Shaping a minibinder against a cyclic nucleotide-binding domain

A lysine stood on one of the target's helices, with its long stem and charged tip right beside a hydrophobic patch of phenylalanines and isoleucines. From there the site ran across a set of strands to the polar start of the chain. The target was a cyclic nucleotide-binding domain-containing protein from Spirochaetales, possibly just one domain of it.

Here is the target sequence: MGQENIHTYKNGEIIFTEGDPGEHMYVLLQGAVELRIKVNGAESVIKVIEEPNDFFGEMALIDGKPRSATAVAIKNTRLLEVNREAFENMILTNGKFALKIIKILSERIRQTNEHIENLLNTNPRDRINRGIVDYALRVNERIHDGSYKVRVLDLKNWLNTKLGITLDEIDNQLFRLLKAQTISYAPTSAQSKECIIVPPAFVKEYDRRTSQGVR

And here is the starting design, a helical minibinder of 68 residues: SNMETLRKLIELRAALENGEVSADEAFKKLTEYVDEFLESGEDDEYSKEIQKMIEKLVFLIFTKPPDE

Predicted complex (target, then binder):
Amino acid sequence: MGQENIHTYKNGEIIFTEGDPGEHMYVLLQGAVELRIKVNGAESVIKVIEEPNDFFGEMALIDGKPRSATAVAIKNTRLLEVNREAFENMILTNGKFALKIIKILSERIRQTNEHIENLLNTNPRDRINRGIVDYALRVNERIHDGSYKVRVLDLKNWLNTKLGITLDEIDNQLFRLLKAQTISYAPTSAQSKECIIVPPAFVKEYDRRTSQGVR
Amino acid sequence: SNMETLRKLIELRAALENGEVSADEAFKKLTEYVDEFLESGEDDEYSKEIQKMIEKLVFLIFTKPPDE
Repeated sequence: MGQENIHTYKNGEIIFTEGDPGEHMYVLLQGAVELRIKVNGAESVIKVIEEPNDFFGEMALIDGKPRSATAVAIKNTRLLEVNREAFENMILTNGKFALKIIKILSERIRQTNEHIENLLNTNPRDRINRGIVDYALRVNERIHDGSYKVRVLDLKNWLNTKLGITLDEIDNQLFRLLKAQTISYAPTSAQSKECIIVPPAFVKEYDRRTSQGVR
Repeated sequence: SNMETLRKLIELRAALENGEVSADEAFKKLTEYVDEFLESGEDDEYSKEIQKMIEKLVFLIFTKPPDE
């Protein structure tokens, strides 16, 4: 593109790579961006930037360290590129801007601490249960009693690829939940596609936004 | 034209500073004018000033509370 501080990216294009030096941050004008890190050789999505005027890439400007994540456009995306000088000048000359940045970063730190606390204090089974609920809410296929219908194959793929949970762990946990009748199989059709029913009580127990979690 | 796009951006900044438009309205118009700028593809005497104004508007919008 010939427009110096406005960049357009196609779905799948990399904006910057984890470990690279970074001299710019970005503001989302249109589209969406995923922030990804490598964990044990697999990429894991840590944040989706999809709200207009949201920003990313600021950590390298603030602390001078390499990019902490890989940024990838997940649809046609338009970004405003902001250099270090412009960012620093706004911080130093506009207290409202500085306070708003601090508030956003504080919220991101709280969310990260909550995720770490869950990983440290939650046994592996509860971590999988939370993943099941997260996926059920993402797909949002409700049935008449308020339960969520979820295709088992799609769930397993999502838990494995997005959250790094092994297929064996997933299978073992699903087996336990089905045996305990905490979740159930949906009635099968002639297609023989396995689906489970995730009841509202299970969602309420493991929904991050309303749950205290199981210690 | 880039001259016309720059004029629209200057007017938008004034309207936002004067409280004549909300931050949300200003962001919507800003993205429309960014589209116009990119569709023209011209690199003329107005291009750098347009880029500076877009950045300034983004910062100004960012500092506005949601209800102003």

Every structure here was computed, as was every verdict on whether a change helped binding, and nothing was measured. Each mutant was built on the baseline, the best design up to that point, and its changes were kept only if it beat that baseline. Changes always refer to binder residues.

With F62P+K64R, predicted binding weakened sharply. F62, on the binder's third helix, had nestled among the target's F55, F97, I101, I104 and that lysine, K100, to which its backbone also made a hydrogen bond. Binder K64 had only grazed K100. The mutant could not be placed reliably on the target. Proline removes the ring and disrupts helices, making it the likelier culprit, though the two changes came together.

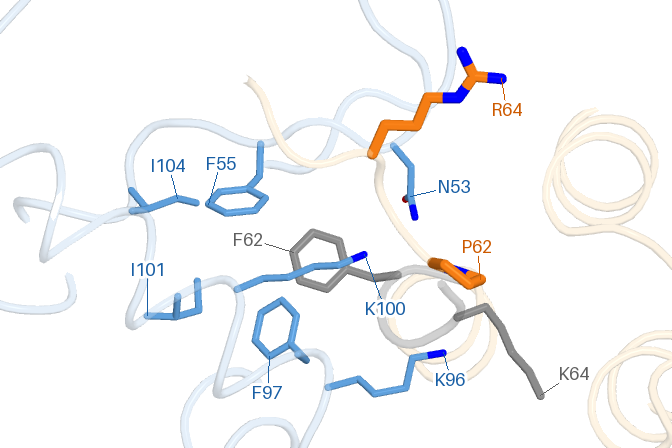
F62P+K64R near target F55, F97 and K100, with old side chains gray, new ones orange and target residues blue. Throughout, dashed lines are the polar contacts of just the one model drawn; the description keeps to bonds found in a majority of the models.

Predicted affinity after F62Q stood far below that of the baseline. Again no trustworthy binding mode emerged, and this time only one residue had changed. Glutamine is comfortable in a helix, so the inference was that the patch around target F55 and F97 needed a large hydrophobic partner.

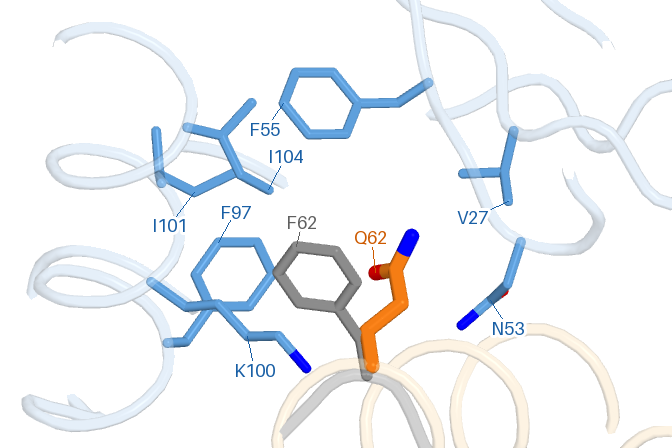
F62Q laid onto the earlier design's pose, beside target F55, F97, I101 and I104.

For the F27H+Q51E mutant, the computed strength of binding shrank drastically. F27, on the second helix, had rested against target L29, P52 and N53, while Q51, on the third, had hydrogen-bonded to the backbone of target E4 and N5. The new complex was too uncertain to read. Histidine is more polar than phenylalanine, and glutamate would bring like charge near E4, so either could have done the harm.

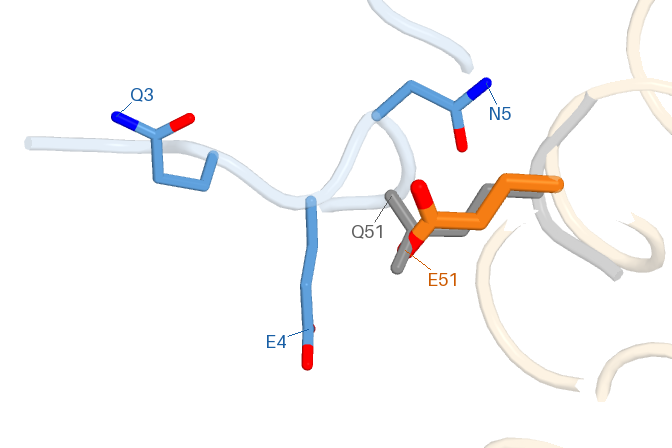
Q51E beside target Q3, E4 and N5.

Applied to this binder, P65Q was predicted to be beneficial, and it became part of the baseline. P65, in the loop after the third helix, had made no lasting contact. Q65 formed a backbone hydrogen bond to target K100, and binder D67 gained a salt bridge to target K103, although binder T63 eased away from target F97. Removing the rigid proline probably let the tail settle along those lysines.

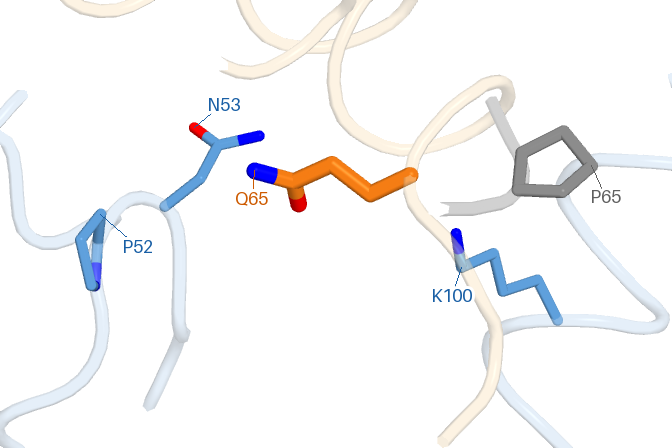
P65Q near target P52, N53 and K100, with the old binder laid onto the new pose.

With F62Y+K64M, modelled binding weakened. Tyrosine kept the contacts with target F55, F97 and K100 but lost I101 and I104. M64 gave up the lysine's faint touch on K100, and binder T63 returned to F97. A hydroxyl may sit poorly among isoleucines, but its effect could not be separated from the methionine's.

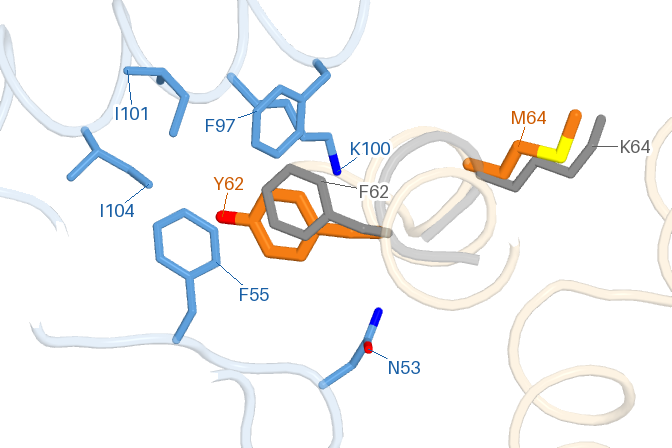
F62Y+K64M near target F55, F97, K100, I101 and I104.

Affinity after F37Q was predicted to fall below the baseline's. F37, on the second helix, had leaned on target I6. Glutamine reached to target Q3 and hydrogen-bonded there, while binder Q51 lost its bond to the backbone of target N5. The new polar contact apparently did not make up for the ring and the disturbance nearby.

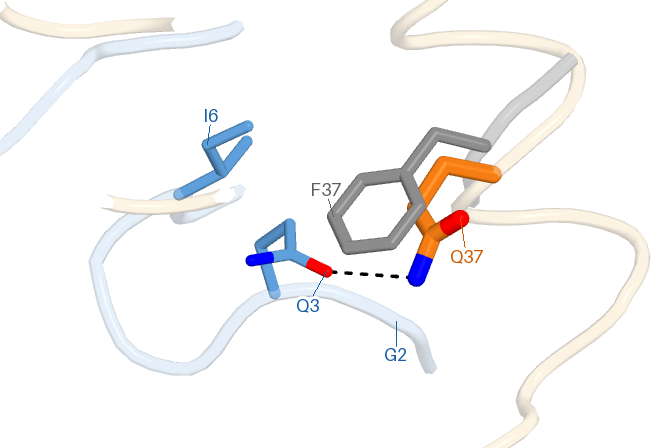
F37Q beside target G2, Q3 and I6.

For the F59L+Q65S mutant, predicted binding strength dropped steeply. F59, on the third helix, had spanned target V82, M90 and F97, and the smaller leucine no longer reached V82. S65 merely brushed target K100, without the backbone hydrogen bond. Binder T63 regained F97, but each change had given something up, and either may have mattered.

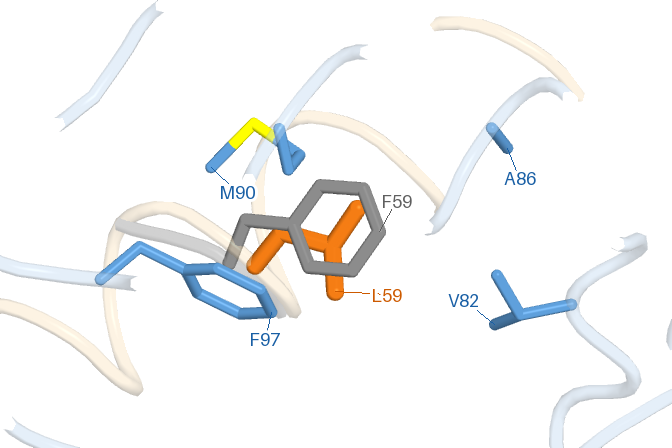
F59L facing target V82, A86, M90 and F97.

Applied to the baseline, L38E+I61Y was predicted to be highly detrimental. On the second helix, E38 still lay against target I6 and R78, as leucine had, but formed no salt bridge with the arginine. On the third, Y61 pressed more closely on target N53. Meanwhile binder V34 shifted from I6 to R78, and binder F62 lost both target I101 and its hydrogen bond to K100. An unpaired charge beside I6, or the added bulk next to F62, may have unseated the binder.

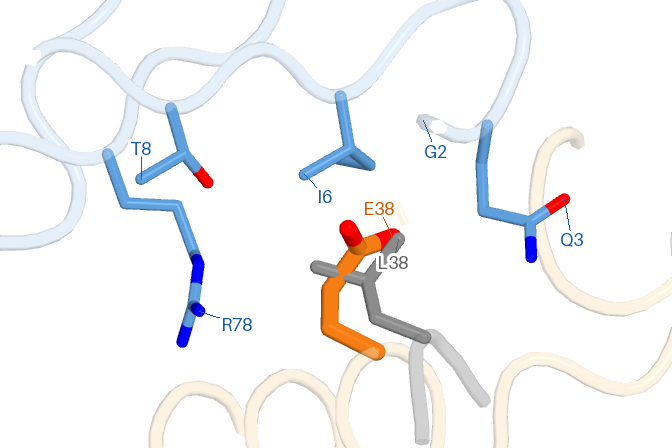
L38E beside target Q3, I6 and R78.

With V34F+V58N, computed binding weakened severely. Binder V34 had touched target I6, and binder V58 had sat on V27 and L80 in the target's strands, with a backbone hydrogen bond to N53. The mutant had no dependable placement. Crowding by the ring and a polar amide on a greasy surface were both plausible causes.

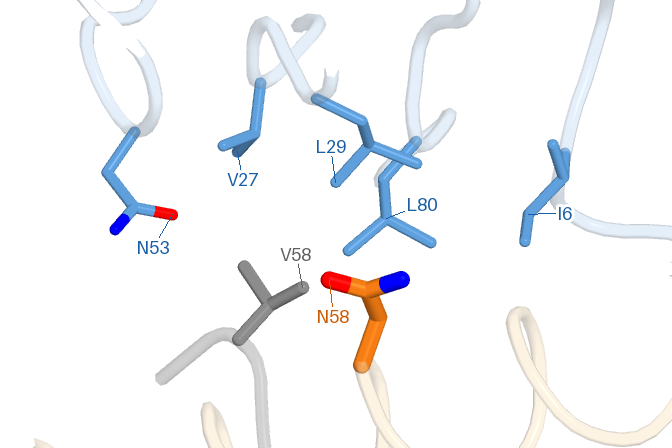
V58N near target V27, L29, N53 and L80.

Expected affinity after Q51L+E55W stood far beneath the baseline's. Binder Q51 had hydrogen-bonded to the backbone of target E4 and N5, and binder E55 had lain against target L80. Here too the complex was left unresolved. A leucine side chain cannot make hydrogen bonds, and tryptophan may have been too large for the space.

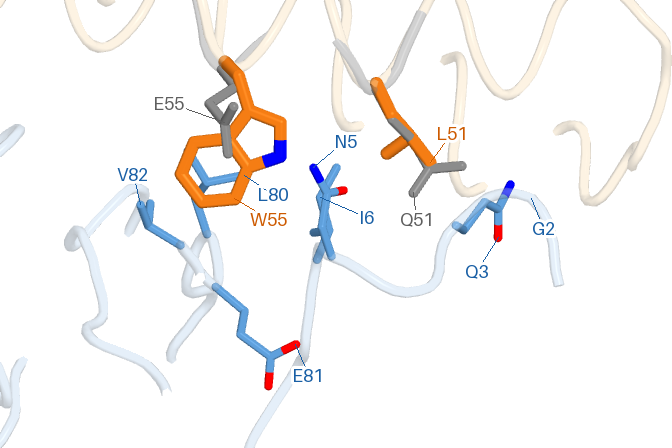
Q51L+E55W laid onto the earlier design's pose, near target Q3, N5, I6 and L80.

For the F37N+F62Y mutant, modelled binding strength shrank greatly. N37 left target I6 and only skimmed M1 and G2, while Y62 held target I104 this time but again lost I101. Binder Q51 lost its bond to the backbone of target N5, as it had with F37Q. Added contacts from binder I54 to target L80 and binder T63 to target F97 evidently did not compensate.

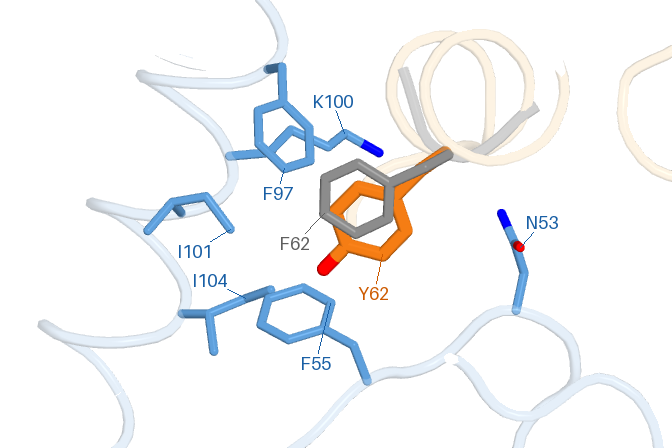
F62Y among target F55, F97, K100, I101 and I104.

Applied to this binder, F37Y+T63I was predicted to help, and both changes joined the baseline. Near the end of the third helix, T63 had been only loosely against target K96, F97 and K100. Isoleucine settled onto K96 and F97, as suits a nonpolar side chain facing a ring and a lysine's stem. Y37 left target I6 and just reached E4, so contact with I6 was evidently not essential from this position. The contacts pointed toward I63, but neither change was tested alone.

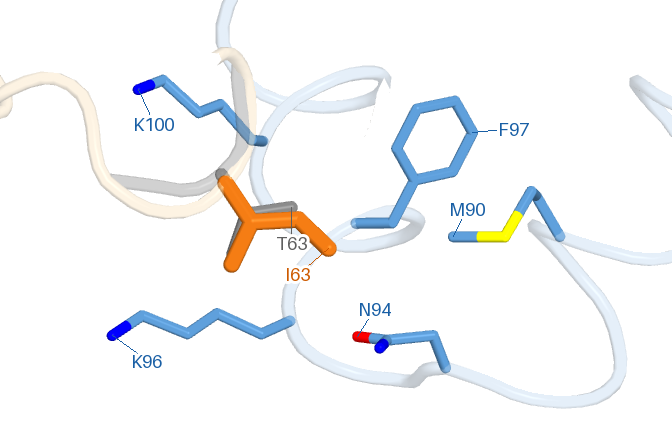
T63I beside target K96, F97 and K100.

With L38V+Q51R, predicted binding improved, and this pair was carried forward too. V38 kept the leucine's contacts with target I6 and R78. R51 replaced a hydrogen bond to target E4 with a salt bridge, and bonded to the backbone of target Q3 in place of that of N5, while its own backbone still held N5. A long, positive donor suited this acidic stretch and plausibly explained the gain, although valine may have contributed.

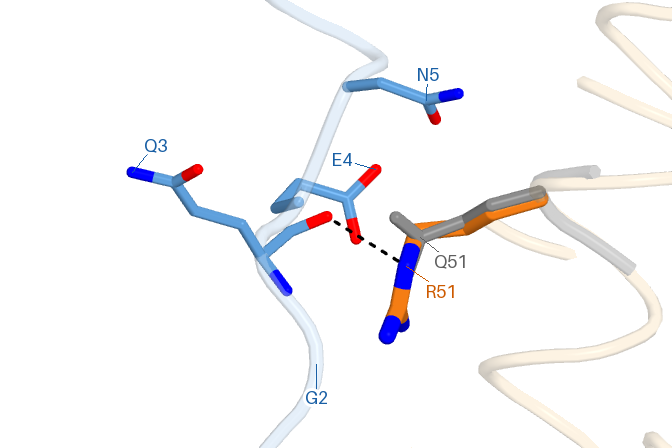
Q51R beside target Q3, E4 and N5.

Computed affinity after E68Q stood about level with the baseline's, so the change was not kept. Neither glutamate nor glutamine at the binder's last position made any persistent contact, and removing the charge seemed to matter little.

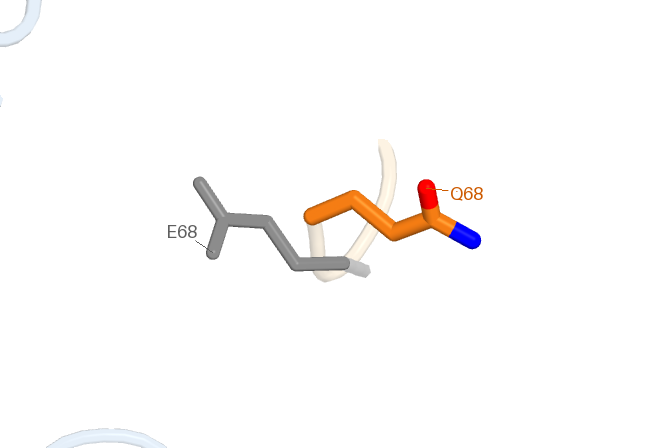
E68Q, with no target residue close enough to be drawn.

For the T31V+V58M mutant, the predicted strength of binding shrank. V31, on the second helix, closed onto target L29, which threonine had only grazed. M58 kept target V27 and L80 and added L29 and N53, and binder F59 reached target A86. However, the backbone hydrogen bond from position 58 to N53 vanished, and binder E55 came off L80. Methionine may have been too long here, though the contacts alone did not settle the cause.

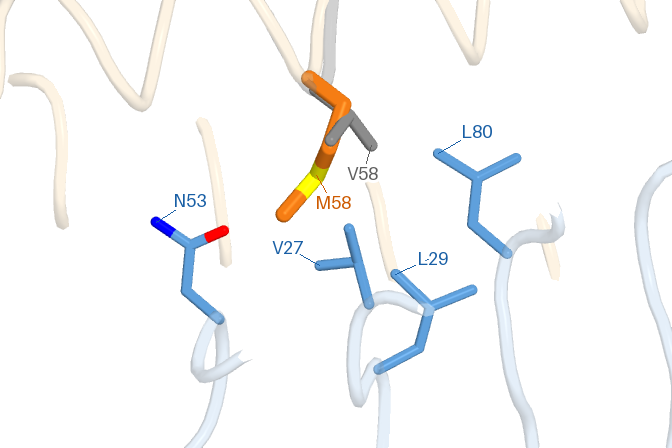
V58M against target V27, L29, N53 and L80.

The best design overall therefore carried F37Y+L38V+Q51R+T63I+P65Q. It was predicted to bind far better than the start, through a confidently modelled interface in which binder Y37 now hydrogen-bonded to target E4 and binder D67 paired with both target K100 and K103.

Here is its sequence: SNMETLRKLIELRAALENGEVSADEAFKKLTEYVDEYVESGEDDEYSKEIRKMIEKLVFLIFIKQPDE

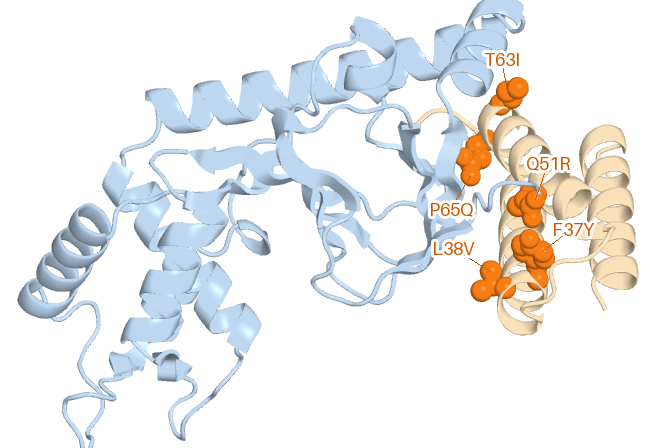
The final complex, with the target pale blue, the binder pale orange and the side chains that differ from the start as orange spheres.

So what did this target want? The predictions favored phenylalanine at binder position 62 above all, against target F55, F97, I101 and I104, with F59 and I63 extending the hydrophobic cover around F97. Over the strands, the best design kept F27 near target L29, a compact V58 on target V27 and L80, a nonpolar residue at 38 beside target I6, and D35 paired with target R78. At one edge, the predictions favored arginine at 51 and an aromatic ring at 37 near target E4. At the other, they favored glutamine over proline at 65, with D67 meeting the target's lysines.

They argued against glutamine at 62 or 37 and, less certainly because the changes came in pairs, against proline or tyrosine at 62, a smaller residue at 59, acids at 38 or 51, extra bulk at 34, 55 or 61, and a polar or longer side chain at 58. A new contact was no guarantee of better predicted binding when established ones were lost along the way.